# Substitutions in a minibinder against the BRCT domain of Helicobacter pylori DNA ligase

Target: KSSSVFNNKTIVLTGTLSKPRQEYAQMLENLGAKISSSVSAKTDFLIAGENPGSKLALAQKHGVSVLNEEELLKRLKELD

Starting binder: MSLEEREAELAEEIKITSSSILDTIAWIEEYTEYIGKKVKSGEASKEDRKRFVKFLKRMRKELRRLFKRLKKLKKEHEEVVEKLENQ

In silico complex, binder last:
Amino acid sequence: KSSSVFNNKTIVLTGTLSKPRQEYAQMLENLGAKISSSVSAKTDFLIAGENPGSKLALAQKHGVSVLNEEELLKRLKELD
Amino acid sequence: MSLEEREAELAEEIKITSSSILDTIAWIEEYTEYIGKKVKSGEASKEDRKRFVKFLKRMRKELRRLFKRLKKLKKEHEEVVEKLENQ
């Protein structure tokens, strides 16, 4: 589905999530996202679990949209 | 931008880059443990193993990039500090 909110988006996962990050990474890649381990001005979303560290601060500095796990799950359920 | 402002900017970028390296290593450890459990239980599919290998290749490339950036930032930071000390 080419119209998903995550298609062609660069996403960073950080911090502790209730599921392994790779499970979410795979879901997002299946929706057309590119998963990166570093936040930059090109990052569209940061998915921040518990204890997200300095990547949260960097996302805020670059104006990157931040989603917590609950918000991510809600958006994923809306797509399927 | 003043030398003082540039020094502070570089120090912060070093901190962020260092934190990113540590988080990347943590993710590698997390996924390695996850896939190891699946292999031990006999539940690791051929696709699971293929995705893990692809993940490791991406993380190796990312770590190389981050270390290169860290080295460059530290060199630039040293140069700015030296200029501030010579004012």
């Amino acid at each position: 589905k080419s119209s998903s909110v995550f298609n062609n988006k660069t996403i960073v996962l950080t911090g502790t999530l209730s599921k392994p990050r790779q499970e979410y990474a795979q879901m997002l890649e299946n929706l057309g996202a590119k998963i990166s381990s570093s936040v930059s001005a090109k990052t569209d979303f940061l998915i921040a679990g518990e204890n997200p560290g300095s990547k949260l601060a960097l996302a805020q500095k670059h104006g990157v949209s931040v989603l917590n796990e609950e918000e991510l799950l809600k958006r994923l359920k809306e797509l399927d | 931008m003043s030398l003082e402002e540039r020094e502070a900017e570089l120090a912060e970028e070093i901190k962020i880059t260092s934190s990113s390296i540590l988080d990347t290593i943590a993710w590698i450890e997390e996924y390695t443990e996850y896939i190891g459990k699946k292999v031990k239980s006999g539940e690791a599919s051929k696709e699971d193993r293929k995705r893990f290998v692809k993940f490791l290749k991406r993380m190796r490339k990312e770590l190389r990039r981050l270390f290169k950036r860290l080295k460059k930032l530290k060199k630039e930071h040293e140069e700015v500090v030296e200029k501030l000390e010579n004012q």

The target site includes a helical stretch from R21 to E29, a loop carrying S37 and S38, and another helix bearing S54, K55 and L58. Binder helix 1 sets acidic side chains against target R21 and K55, while helix 2 reaches target Q26, E29 and the serine loop.

None of these binders has been made or assayed; all structures and outcomes are predictions. Each mutant is compared with its parent, the best design so far.

## S19D and M59Y

Binder S19, in helix 1, hydrogen-bonds to target S54, and M59, in helix 2, grazes target S37. The modelled interface improves, and both substitutions are kept.

D19 engages both the backbone and side chain of target S54, and Y59 rests against target S37, though helix 2 loses its hydrogen bonds to target S38. Either closer fit could explain the gain.

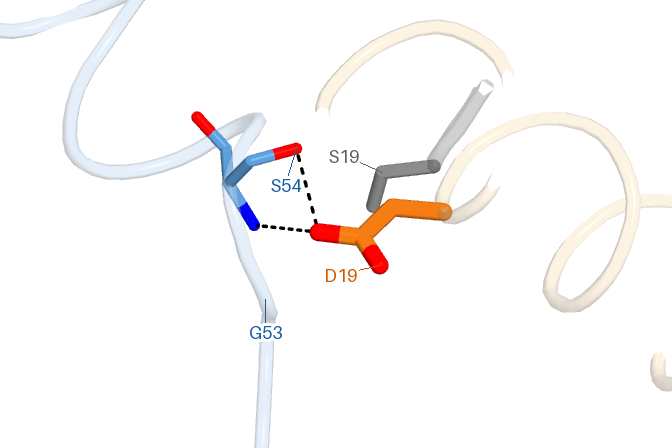
S19D beside target G53 and S54, with the old side chain gray, the new one orange and target residues blue. Throughout, dashed lines are the polar contacts of just the one model drawn; the description keeps to bonds found in a majority of the models.

## Y31Q and R58Q

In the parent, Y31 lies against target Q22 and R58 hydrogen-bonds to the backbone of target I35. This mutant ranks far worse and cannot be placed reliably. Losing the ring, the arginine's reach or both may be responsible.

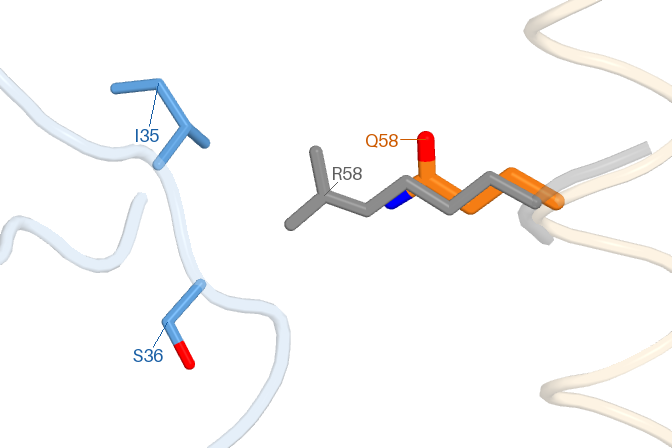
R58Q near target I35 and S36, overlaid on the parent's pose.

## D23K and E30T

Binder D23 forms salt bridges with target R21 and K55 and a hydrogen bond with target T14. Binder E30 also pairs with that arginine. The modelled interface deteriorates sharply, leaving no dependable pose. Removing both acids and adding a lysine probably spoils the match to this basic patch.

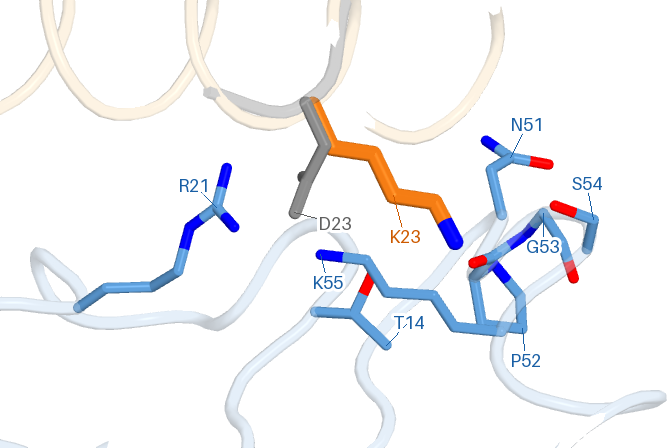
D23K near target T14, R21 and K55, overlaid on the parent's pose.

## K15Q and Y59V

Binder K15 only brushes target S54, while Y59 sits against target S37. The ranking is essentially unchanged, so the parent stays.

Neither new residue holds a contact, but binder E62 recovers its bond to target S38. The tyrosine seems dispensable, hinting that D19 drives the earlier gain.

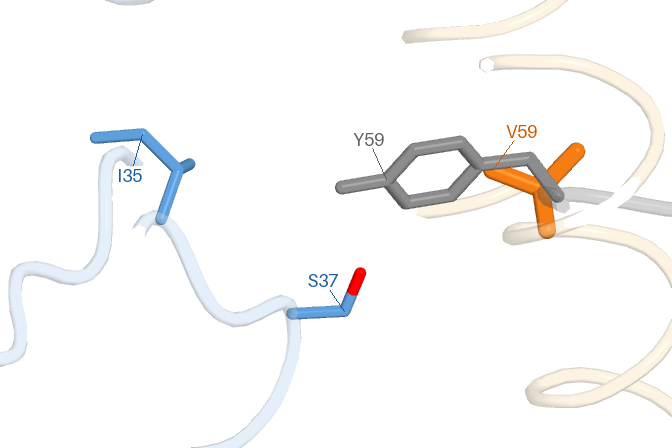
Y59V beside target I35 and S37.

## I16Y, Y31N, R58T and E62S

The original residues contact target L58, Q22, I35 and S37, respectively. The result ranks far worse, with no trustworthy placement. So many contacts change together that the cause cannot be assigned.

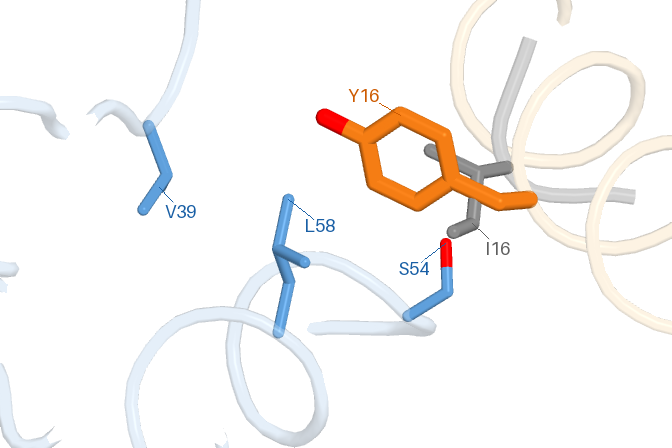
I16Y among target V39, S54 and L58.

## Y31H and R51S

Binder Y31 leans on target Q22, and R51, in helix 2, on target Q26. Here the modelled interface deteriorates. Histidine keeps its partner but serine has none, suggesting lost reach at 51, although the smaller ring may also cost something.

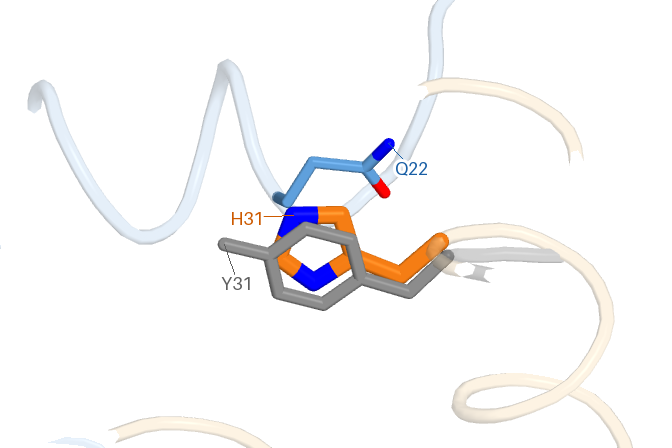
Y31H beside target Q22.

## S20E, A26S, W27N and D48E

Binder W27, in helix 1, covers target L13, R21 and A25. Binder S20 and A26 skim target K55 and R21, respectively, and D48 has no lasting contact. The mutant ranks better and becomes the parent.

E20 hydrogen-bonds to target S38 and S26 to target R21, while N27 still meets that arginine and E48 stays free. Binder Y34, F55 and R58 gain contacts too. Polar bonds and less bulk may let the helices settle better.

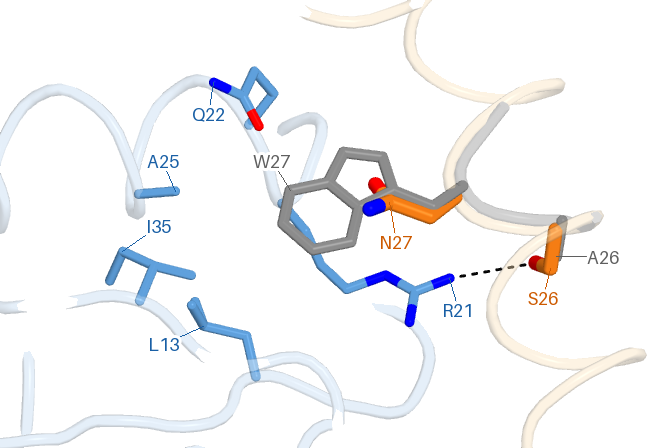
W27N and A26S near target L13, R21, Q22 and A25.

## E20D, N27E, K61R and R65K

Binder E20 bonds to target S38, which R65 grazes; N27 meets target R21, and K61 has no steady partner. These substitutions rank worse.

E27 adds a hydrogen bond to target Q22, but D20 loses the serine bond and binder R58 releases target E29 and I35. Aspartate may be too short at 20.

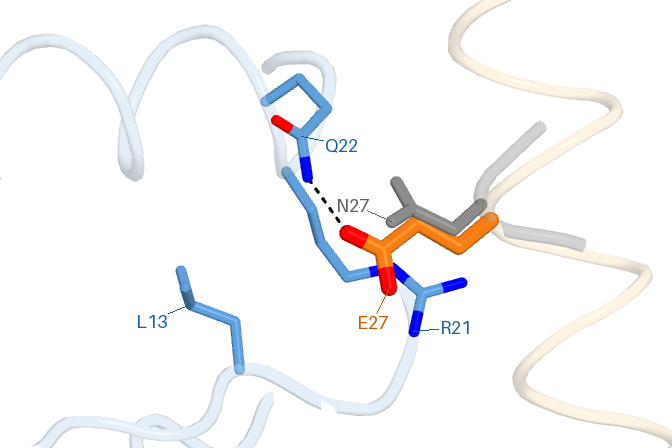
N27E beside target L13, R21 and Q22.

## I16Y, R51T, F55Q and E62K

Binder I16, F55 and E62 lie against target L58, Q22 and S37, respectively, while R51 just reaches target Q26. A large deterioration follows. Without a reliable pose, the contacts cannot say which substitution matters.

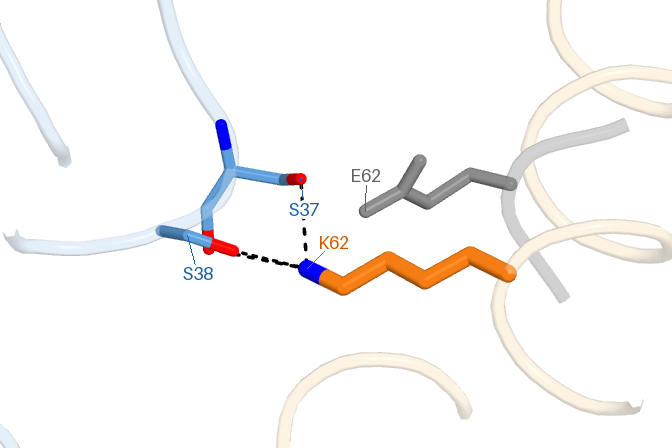
E62K beside target S37 and S38.

## K15Y and N27D

Binder K15 sits at the fringe of target S54, and N27 rests on target R21. The modelled interface improves, and both substitutions carry forward.

Y15 has no steady contact, whereas D27 stays on the arginine and hydrogen-bonds to target Q22, as binder R51 now does. A short acid near this basic patch is the likelier contributor, even though binder E20, S26 and E30 lose polar contacts.

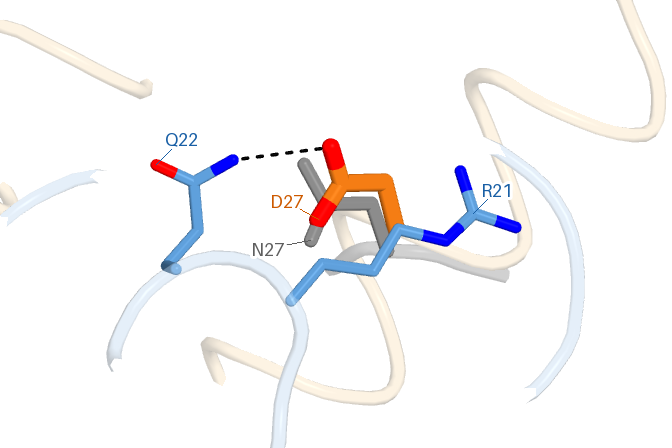
N27D beside target R21 and Q22.

## Y31R and R51L

Binder Y31 and R51 both contact target Q22, and R51 also meets target Q26 and forms a salt bridge with target E29. The pair ranks far worse.

R31 hydrogen-bonds to target Q22, but binder D27 stops doing so, and L51 makes only glancing contacts. Leucine's inability to replace arginine's polar interactions plausibly contributes.

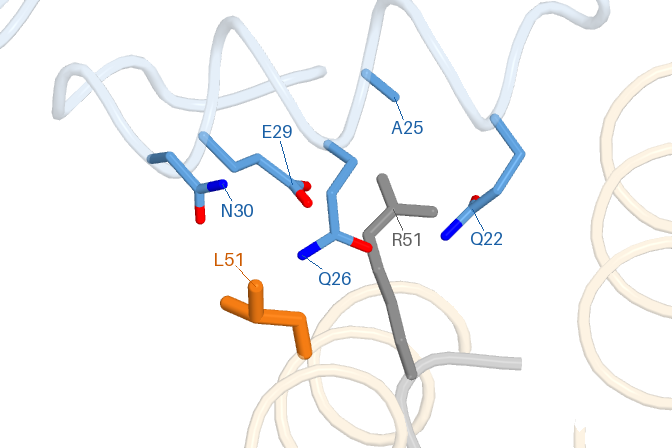
R51L near target Q22, Q26, E29 and N30.

## Y31F and Y34W

These helix 1 tyrosines rest on target Q22 and P20, respectively. The modelled interface deteriorates. Both new rings keep those partners, and W34 adds target E23, so the contacts do not explain the loss.

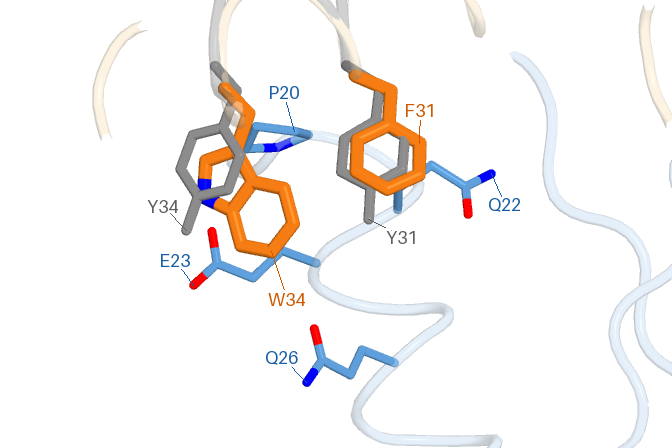
Y34W and Y31F near target P20, Q22 and E23.

## Y31Q and R65Y

Binder Y31 sits against target Q22, while R65 lightly touches target S38. The mutant ranks far worse, and its placement is uncertain. Since R65 is peripheral, losing the ring at 31 is the likelier cause.

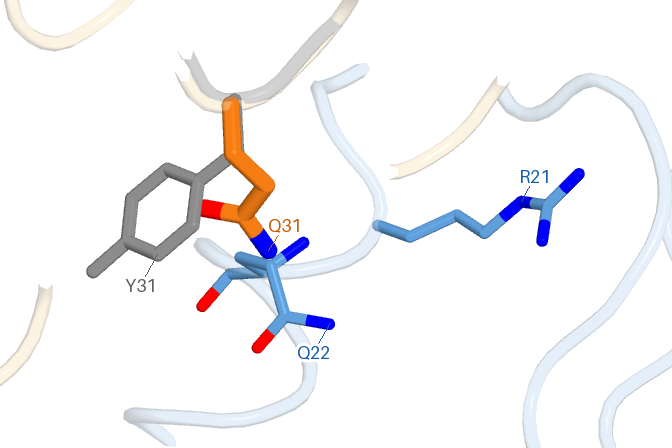
Y31Q near target R21 and Q22, overlaid on the parent's pose.

## F55Q and E62T

In helix 2, F55 contacts target Q22, and E62 now only skims target S37 and S38. The ranking holds about level, and the parent is retained.

Q55 preserves the contact and T62 remains marginal, so position 55 apparently does not require a ring.

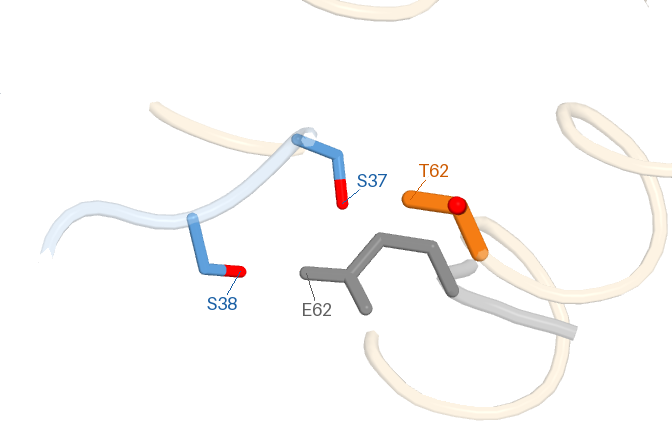
E62T beside target S37 and S38.

## I16L, D19S, E20H and Y34W

Binder I16 lies against target S54 and L58, D19 bonds to that serine, E20 makes faint contacts nearby, and Y34 covers target P20. The modelled interface deteriorates badly, with no credible pose. Losing the neighboring acids may matter, but their effect is not isolated.

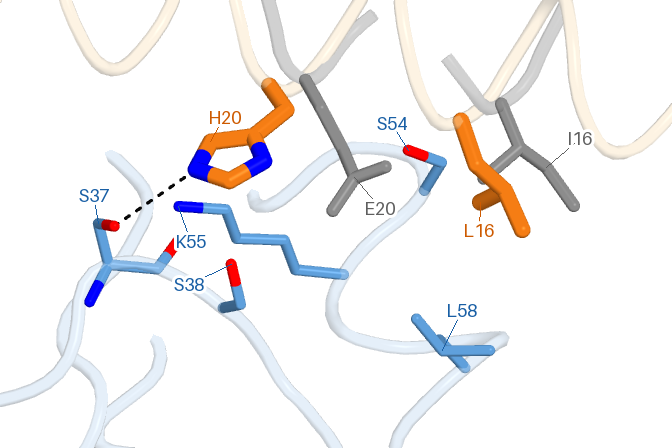
E20H and I16L near target S38, S54, K55 and L58.

## T24D and E62K

Binder T24, in helix 1, has no steady partner, and E62 scarcely reaches the serine loop. This mutant ranks better and takes over as parent.

D24 forms a salt bridge with target K55, K62 hydrogen-bonds to target S37 and S38, and binder E20 regains its bond to the latter. K62 lies close to target K55, so the added acid may offset their repulsion. E62K also appears in an earlier, far worse mutant, so its companions seem to matter.

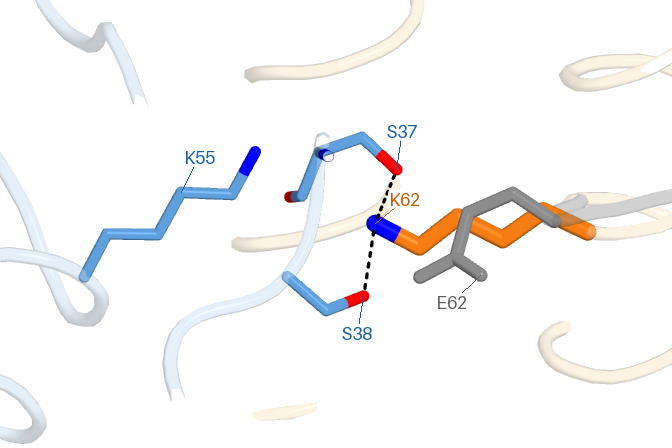
E62K near target S37, S38 and K55.

## D19G and E20S

Binder D19 bonds to target S54, while E20 bonds to target S38 and lies along target K55. The ranking is far worse. G19 and S20 retain only faint contacts, probably because they lack both the reach and the charge of the acids.

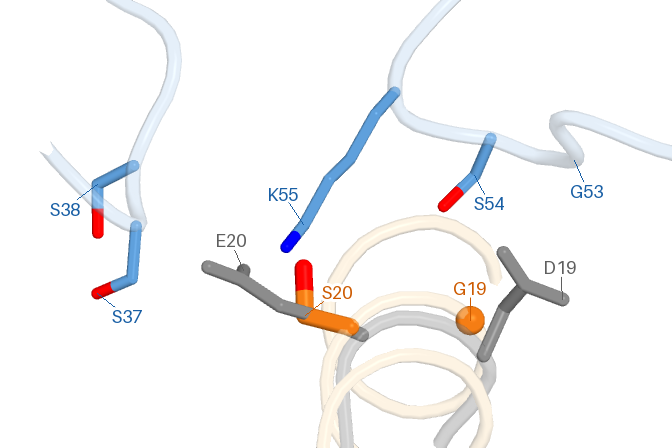
E20S and D19G near target S38, S54 and K55.

## What this target wants from a binder

The best design carries K15Y, S19D, S20E, T24D, A26S, W27D, D48E, M59Y and E62K. It ranks far better than the start, with a confidently predicted interface.

Final binder: MSLEEREAELAEEIYITSDEILDDISDIEEYTEYIGKKVKSGEASKEERKRFVKFLKRYRKKLRRLFKRLKKLKKEHEEVVEKLENQ

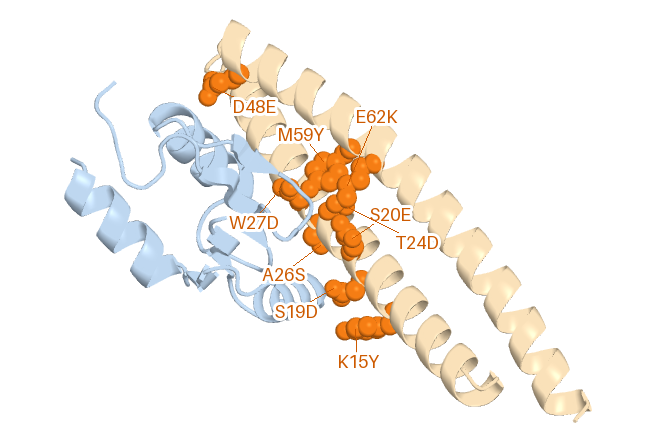
The final complex, with the target pale blue, the binder pale orange and substituted side chains as orange spheres.

The predictions favor an acidic face on helix 1. Binder D19 hydrogen-bonds to target S54, and the longer E20 reaches target S38. Binder D23, D24 and E30 complement target R21 and K55, while a compact D27 fits against target R21 and Q22.

Around those acids, they favor keeping isoleucine at 16 and tyrosines at 31 and 34 for packing. Every mutant replacing Y31 ranks worse, though none changes it alone. On helix 2, they favor a long, basic R51 for target Q22, Q26 and E29, and K62 at the serine loop when accompanied by D24. Binder positions 15, 55 and 59 look more tolerant.

For predicted binding, avoid stripping acids from helix 1, shortening R51 or assuming that aromatic rings are interchangeable. These preferences all come from combined substitutions, so each residue's share remains an inference.